Editing a nanobody against a phage gp6-like head-tail connector protein

The target was a phage gp6-like head-tail connector protein, or possibly one domain of it: MELYVTLEEVKKSIPGYVDYGKDDDRLTRLIKAAQSNLEKRLQRPLSDDGCLSDEGKLDEALRTAIIVKVATLYDTTSEISYARPYNTGIVEDLITPFIKFRGGSEV

The starting binder was a 123-residue nanobody: QVQLVESGGGLVQAGGSLRLSCAASGAGYSINLMTWFRQAPGKEREFVAAVLWNTGSTTYLPSVKGRFTISRDNAKNTVYLQMSSLKPEDTAVYYCGGLWLPRRRRGALHEYWGQGTQVTVSS

Co-folded model of the target and the binder:
Amino acid sequence: MELYVTLEEVKKSIPGYVDYGKDDDRLTRLIKAAQSNLEKRLQRPLSDDGCLSDEGKLDEALRTAIIVKVATLYDTTSEISYARPYNTGIVEDLITPFIKFRGGSEV
Amino acid sequence: QVQLVESGGGLVQAGGSLRLSCAASGAGYSINLMTWFRQAPGKEREFVAAVLWNTGSTTYLPSVKGRFTISRDNAKNTVYLQMSSLKPEDTAVYYCGGLWLPRRRRGALHEYWGQGTQVTVSS
């Protein structure tokens, strides 16, 4: 439920975006979808201490991943699965330090 | 089609500085995110820095924060990595990578990588 990115910064991050005042509900749903998808990949909630910076805010790498994912989802018109390659090589490498591994991290 | 060309690598003494450049070329796409990654022999590829193109917002690997600065030149479609206070542990091949969206088209985010540039920090 908590949003870790604002509508304004998401809108600014979408190439060629023009704000006609009609996208707020849609973009809010896309942010929630991107955050949900990221939590599933990380195997932890974004509220976990391991996802937070020293100031207690979501790490900038994870915020960046959310923003990029929303930009991708915004450019589709269909109800395409939110499992679309959130895990491209670049995004996957960006979030890898935050992935929670089961059974120990020393493998 | 997008092409990425890195430059600026080389041999430098510990404590020294280097500036890497990555020039992007190609039509029909808008840059969304530009990144630097590195890979040392026998190690996994590691994220170093990223910049969101439109906002200029940056993020860094903790071990390089304060020593490295990512920046962009919108007019030249070029991203830079200014590296300072270099350590032997920074020795790696550095790769530029980016994510693009097609202009005025519905489409998927596109990922492109450069060929890499070697950075060697001698002790």
């Amino acid at each position: 439920m908590e949003l870790y990115v604002t509508l304004e910064e998401v809108k600014k991050s979408i190439p060629g975006y023009v704000d006609y005042g009609k996208d707020d509900d849609r973009l809010t749903r896309l942010i929630k979808a991107a955050q949900s998808n990221l939590e599933k990949r990380l195997q932890r909630p974004l509220s976990d201490d391991g996802c937070l910076s020293d100031e207690g805010k979501l790490d900038e790498a994870l915020r960046t991943a959310i923003i990029v994912k929303v930009a991708t989802l915004y450019d589709t018109t269909s109800e395409i699965s939110y499992a679309r390659p959130y895990n491209t090589g670049i995004v996957e490498d960006l979030i890898t330090p935050f992935i929670k591994f089961r059974g120990g991290s020393e493998v | 089609q997008v092409q990425l060309v890195e430059s600026g690598g080389g041999l430098v003494q510990a404590g020294g500085s280097l500036r890497l450049s990555c020039a992007a070329s190609g039509a029909g796409y808008s840059i969304n995110l530009m990144t630097w990654f590195r890979q040392a022999p026998g190690k996994e590829r590691e994220f170093v820095a990223a910049v969101l193109w439109n906002t200029g917002s940056t993020t860094y690997l903790p071990s390089v924060k304060g020593r490295f600065t990512i920046s962009r030149d919108n007019a030249k479609n070029t991203v830079y990595l200014q590296m300072s206070s270099l350590k032997p542990e920074d020795t790696a091949v550095y790769y530029c990578g980016g994510l693009w969206l097609p202009r005025r088209r519905r489409g998927a985010l596109h990922e492109y990588w450069g060929q890499g540039t070697q950075v060697t920090v001698s002790s």

The site combined the target's helical residues, including Lys12, Ser13, Thr64, Ile67, Val68, Ala71, Asp75, Ile90 and Asp93, with loop residues such as Pro15 and Thr77. The nanobody met it with all three CDR loops and part of its framework. Numbering is sequential along each chain, not by an antibody scheme.

All structures and binding effects here were computed, not measured, and may be mistaken. Each design was compared with the parent sequence, the best up to that point. Edited residues are always the binder's, and the residues they touch are the target's.

1. The first design was Leu99→Tyr/Arg106→Tyr, in CDR3, where the leucine rested on Ile90 and the arginine on Thr77. It was predicted to impair binding and was dropped. Tyr99 added Val68 and Val91, with a backbone hydrogen bond to the latter, but Tyr106 only grazed Asp75. Losing a positive charge near that aspartate may have outweighed the gains.

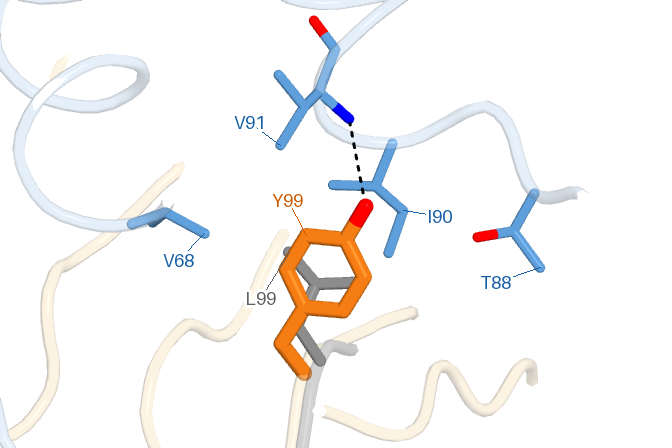
Leu99→Tyr near target Val68, Thr88, Ile90 and Val91, with the old side chain gray, the new one orange and target residues blue. In every panel, a dashed line is a polar contact in that particular model; the text follows the consensus of the predictions, so the two can differ.

2. Next came Asn32→Phe/Leu52→Phe. In CDR1, Asn32 hydrogen-bonded to the Ser13 backbone, while in CDR2, Leu52 lay against Thr64 and Ile67. The pair was expected to enhance affinity and entered the parent sequence. Phe32 covered Ser13, Pro15, Val68 and Ala71, and Phe52 added Ser13 to the leucine's contacts. Burying this largely nonpolar surface probably repaid the lost hydrogen bond.

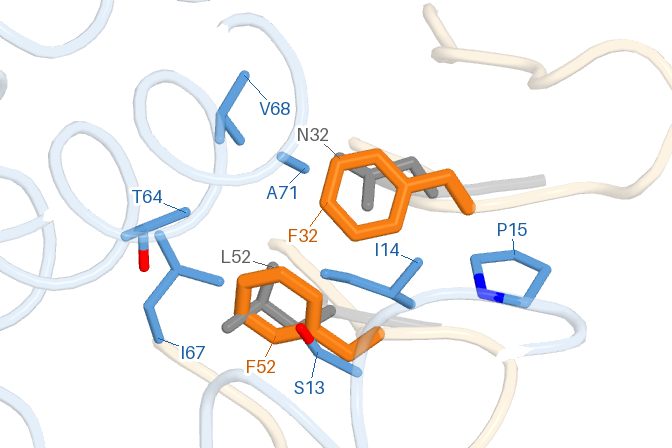
Asn32→Phe/Leu52→Phe with target Ser13, Pro15, Thr64, Ile67, Val68 and Ala71.

3. Leu33→Phe/Glu111→Gly changed a CDR1 leucine touching Thr64 and a CDR3 glutamate hydrogen-bonded to the backbone of Gly89 and Ile90. This was predicted to be severely damaging and was discarded. No reliable binding arrangement emerged. Crowding at 33, the loss of the glutamate's bonds, or both could have been responsible.

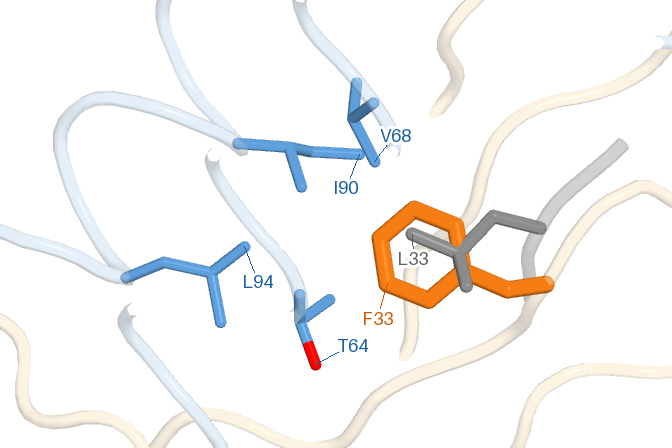
Leu33→Phe with target Thr64, Val68, Ile90 and Leu94.

4. Phe52→Tyr added a hydroxyl to the ring touching Ser13, Thr64 and Ile67. The edit was predicted to be tolerated, without a gain, so phenylalanine stayed. Tyr52 let go of Thr64 but kept the other two, suggesting that the ring mattered more than its tip.

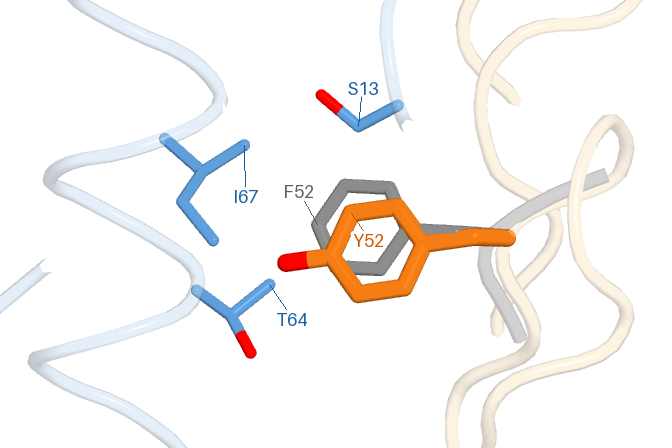
Phe52→Tyr with target Ser13, Thr64 and Ile67.

5. In Leu33→Ile/Asn54→Tyr, the leucine had touched Thr64, and the CDR2 asparagine had hydrogen-bonded to the backbone of Lys12 and Ile14. Affinity was expected to fall sharply, and neither edit was kept. Both new residues only brushed the target. Isoleucine's earlier branching and tyrosine's bulk may each have spoiled a close fit.

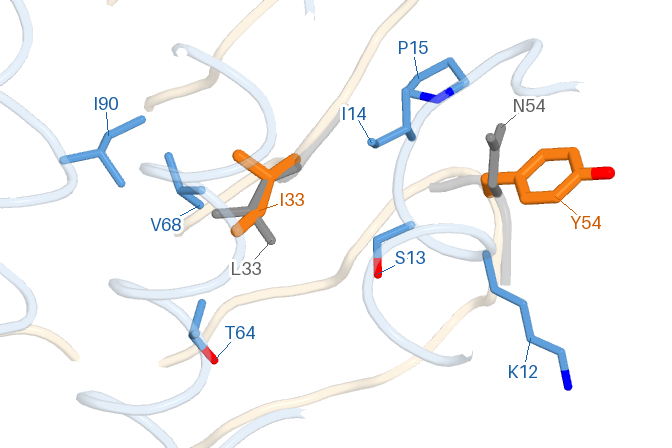
Leu33→Ile/Asn54→Tyr with target Lys12, Ile14, Thr64 and Val68.

6. Asn54→Gly/Leu109→Phe removed that same asparagine side chain and enlarged a CDR3 residue lying on Thr72. The predicted effect was negative, leaving the parent sequence unchanged. Phe109 also reached Val68 and Thr88, but Gly54 made no lasting contact, and binder Ser30, Phe37 and Leu99 each lost one. The added packing apparently could not offset these losses.

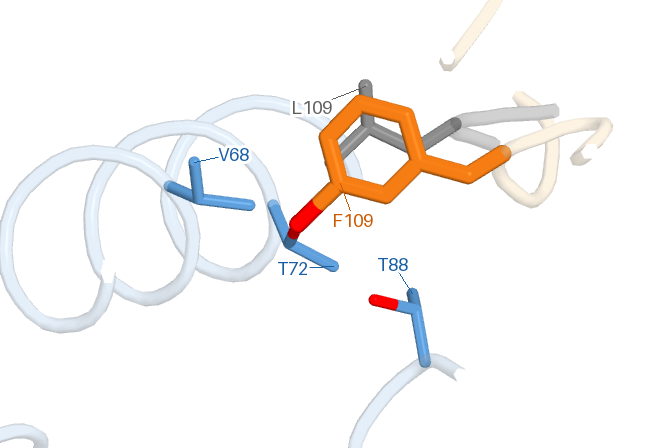
Leu109→Phe with target Val68, Thr72 and Thr88.

7. Ser30→Arg/Leu101→Phe altered a CDR1 and a CDR3 residue that both leaned on Pro15. Together they were predicted to stabilize the complex, and both were carried forward. Arg30 stayed on Pro15, while Phe101 extended to Ala71 and Asp75. A ring bridging proline and helix was a plausible reason, though neither edit was tested alone.

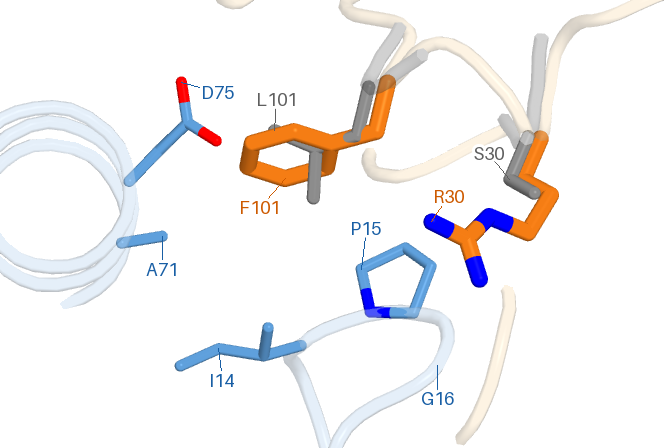
Ser30→Arg/Leu101→Phe with target Pro15, Gly16, Ala71 and Asp75.

8. Thr55→Ser took a methyl group from a CDR2 residue beside Lys12. It was predicted to be advantageous and joined the parent sequence. Ser55 still touched Lys12, and binder Asn54 lost its hydrogen bond to Ile14, so the contacts did not explain the gain.

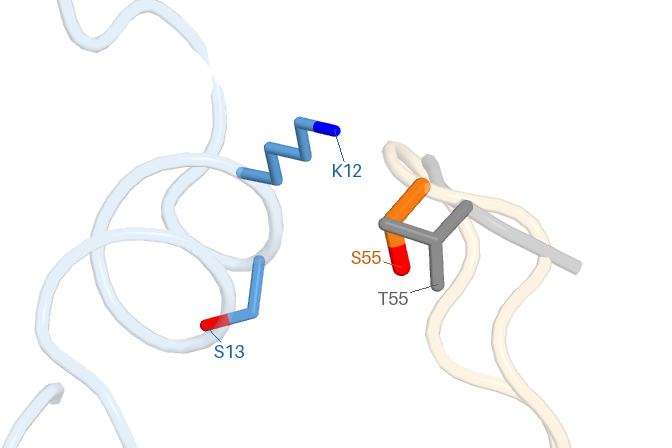
Thr55→Ser with target Lys12 and Ser13.

9. Gly98→Gln/Phe101→Tyr fell in CDR3, where the glycine skimmed Ile90 and the ring spanned Pro15, Ala71 and Asp75. The design was predicted to destabilize the complex greatly and was set aside. Tyr101 traded Ala71 for a hydrogen bond to Asp75, and Gln98 still hardly met Ile90. Perhaps position 98 lacked room for a side chain.

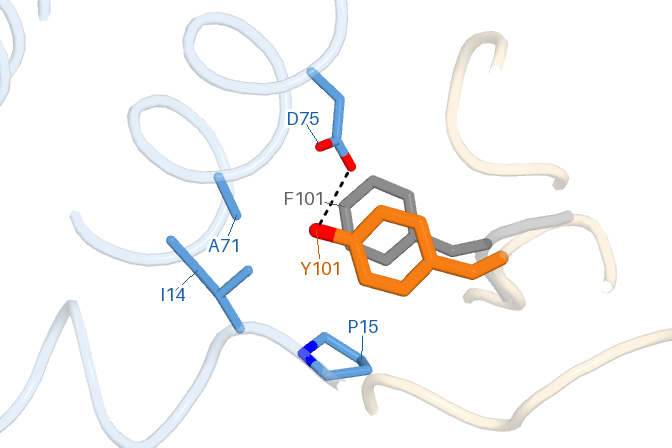
Phe101→Tyr with target Ile14, Pro15, Ala71 and Asp75.

10. Arg30→Ile replaced a residue that lay on Pro15 and, in this parent sequence, hydrogen-bonded to its backbone. The predicted effect was neutral, and arginine remained. Ile30 kept only the packing, so the bond and the charge seemed to contribute little.

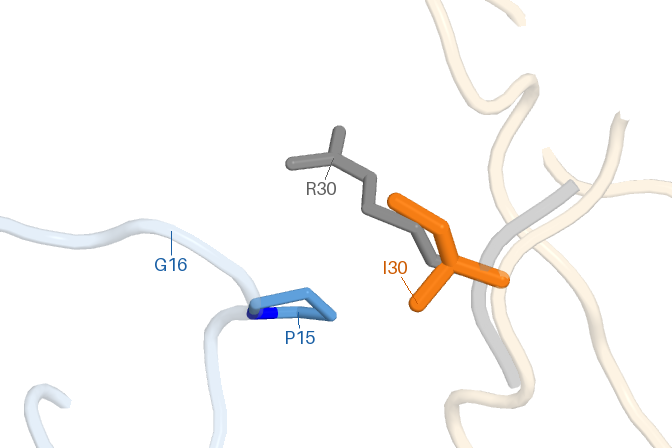
Arg30→Ile with target Pro15 and Gly16.

11. Thr35→Val exchanged hydroxyl for methyl in a CDR1 residue at the edge of Ile90's reach. It was predicted to impair binding severely and was not retained. Val35 settled against Ile90, but binder Phe52 lost Val68 and binder Leu99 lost Thr88. The hydroxyl may have helped position the nanobody's own loops.

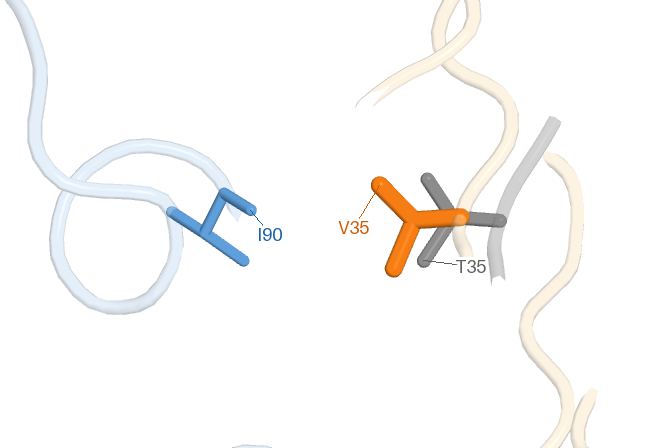
Thr35→Val with target Ile90.

12. With Thr59→Gly/Phe101→His, the CDR2 threonine had touched Glu60 and hydrogen-bonded to Thr64, and the ring had covered Pro15, Ala71 and Asp75. Affinity was expected to stay about level, so the parent sequence stood. Gly59 scarcely reached Glu60, and binder Asn54 lost its bond to Lys12. His101 made the same trade as Tyr101, which hinted that Gln98 had been the larger burden in design 9.

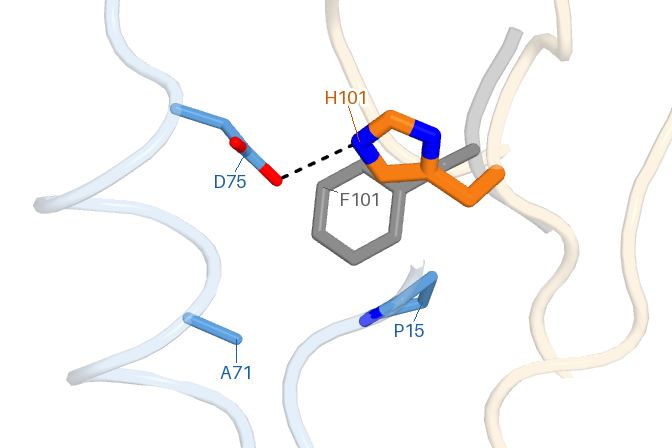
Phe101→His with target Pro15, Ala71 and Asp75.

13. Phe32→Asn/Phe52→Tyr changed both the ring on Ser13, Pro15, Val68 and Ala71 and its partner on Ser13, Thr64, Ile67 and Val68. The predicted effect was strongly negative, and both phenylalanines stayed. The binder found no dependable placement. Since Tyr52 had been tolerated in an earlier parent sequence, losing Phe32 was the likelier cause.

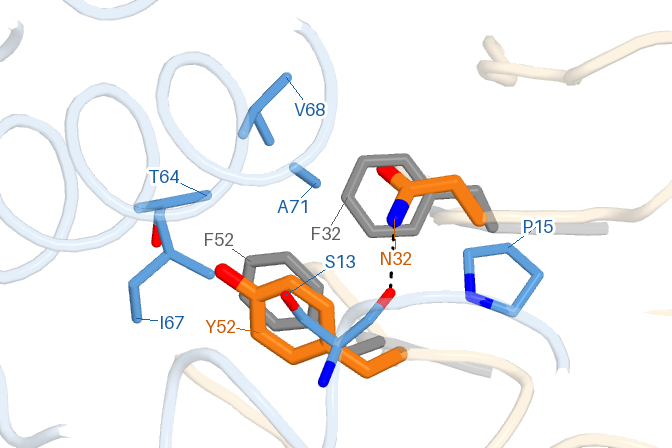
Phe32→Asn/Phe52→Tyr with target Ser13, Pro15, Thr64, Ile67, Val68 and Ala71.

14. Phe52→His put a smaller, polar ring in place of the one against Ser13, Thr64, Ile67 and Val68. This was expected to reduce affinity greatly and was rejected. The nanobody shifted, with His52 now touching Glu92 and hydrogen-bonding to Thr96. Histidine was probably too polar to hold the original patch.

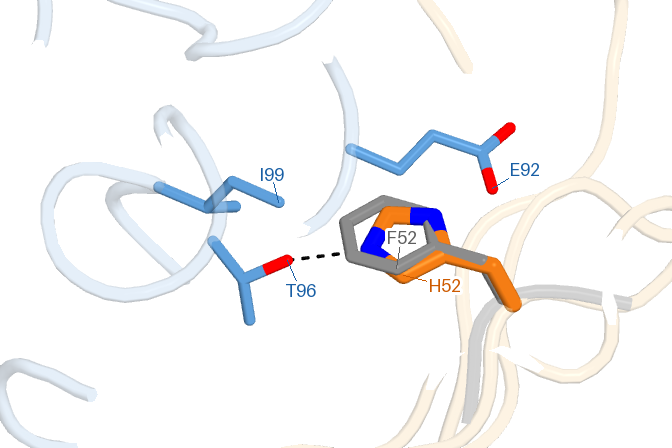
Phe52→His with target Glu92, Thr96 and Ile99, the parent binder overlaid on this design's pose.

15. Phe32→Asp introduced a charge where the ring met Ser13, Pro15, Val68 and Ala71. A large destabilization of the complex was predicted, and the edit was dropped. The model gave no trustworthy arrangement. Aspartate would forfeit the ring's packing, and burying its charge there was presumably costly.

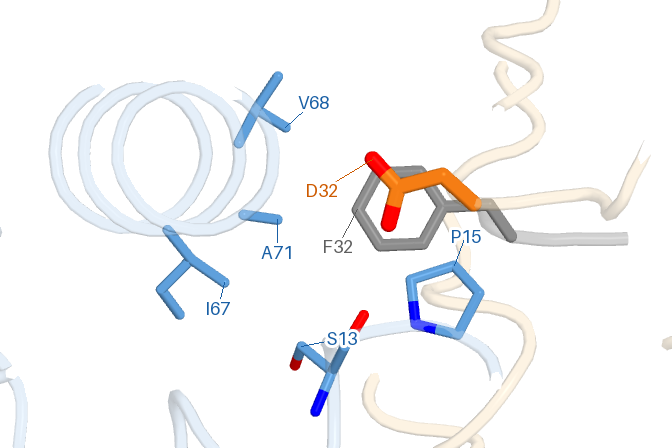
Phe32→Asp with target Ser13, Pro15, Ile67, Val68 and Ala71.

16. Arg30→Asn shortened the residue touching Pro15 and bonding to its backbone. It was predicted to be tolerated but offered no advantage, and arginine was retained. Like isoleucine, Asn30 simply rested on Pro15, suggesting that this position accepted quite different chemistries.

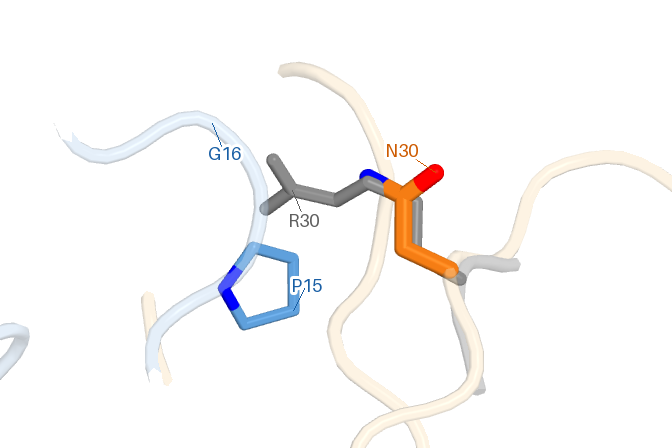
Arg30→Asn with target Pro15 and Gly16.

17. Phe32→Trp/Arg106→Lys enlarged the ring on Ser13, Pro15, Val68 and Ala71 and replaced the arginine lying along Asp75 and Thr77. The pair was predicted to be highly damaging and went no further. Trp32 hydrogen-bonded to the Ser13 backbone and kept the other three contacts, but Lys106 found no steady partner. Binder Leu33 and Asn54 also lost contacts. Tryptophan may have displaced its neighbours, or lysine may have lacked arginine's broad, flat end.

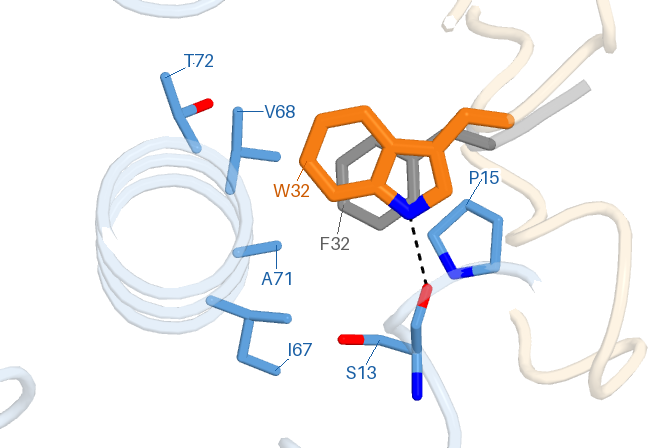
Phe32→Trp with target Ser13, Pro15, Val68, Ala71 and Thr72.

18. Phe52→Asn placed a small amide where the ring covered Ser13, Thr64, Ile67 and Val68. Binding was predicted to be greatly impaired, so Phe52 remained. Asn52 touched only Ser13, hydrogen-bonding to its backbone, which evidently did not replace the nonpolar packing.

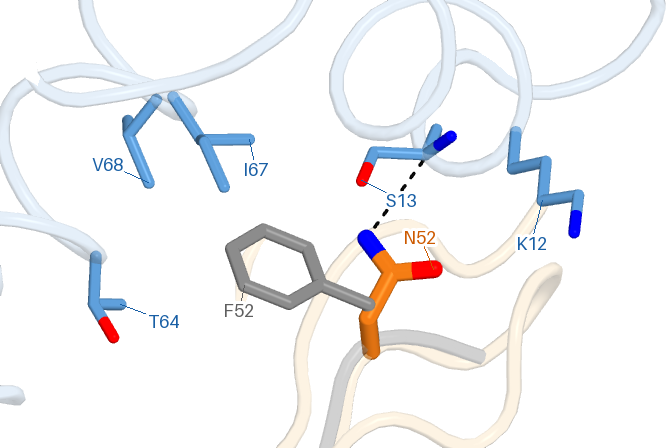
Phe52→Asn with target Ser13, Thr64, Ile67 and Val68.

The best overall was design 8, which carried Ser30→Arg/Asn32→Phe/Leu52→Phe/Thr55→Ser/Leu101→Phe and was predicted to bind far better than the start: QVQLVESGGGLVQAGGSLRLSCAASGAGYRIFLMTWFRQAPGKEREFVAAVFWNSGSTTYLPSVKGRFTISRDNAKNTVYLQMSSLKPEDTAVYYCGGLWFPRRRRGALHEYWGQGTQVTVSS

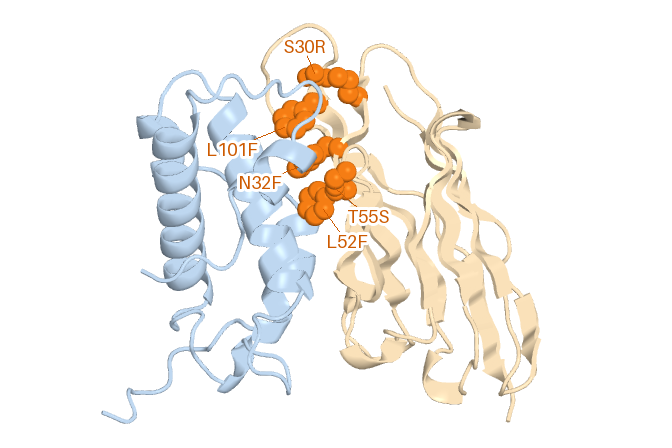
The whole final complex, with the target pale blue, the binder pale orange and side chains differing from the start as orange spheres.

For this target, the predictions favored rings over the surface running from its Ser13 and Pro15 to its Thr64, Ile67, Val68 and Ala71. That meant phenylalanine at binder position 32, phenylalanine or tyrosine at 52, and phenylalanine or possibly histidine at 101. Serine was preferred to threonine at 55, while 30 was permissive.

They also favored keeping binder Thr35 and, on the evidence of paired edits only, Leu33, Asn54, Gly98, Arg106 and Glu111. Binder Leu99 and the framework's Phe37, Phe47 and Trp113 supplied packing around target Ile90 and Leu94, and binder Arg45 and Lys65 formed salt bridges with target Asp93 and Glu60. The things to avoid were small polar or charged side chains at 32 and 52, valine at 35, and extra contacts gained at the expense of neighbouring ones.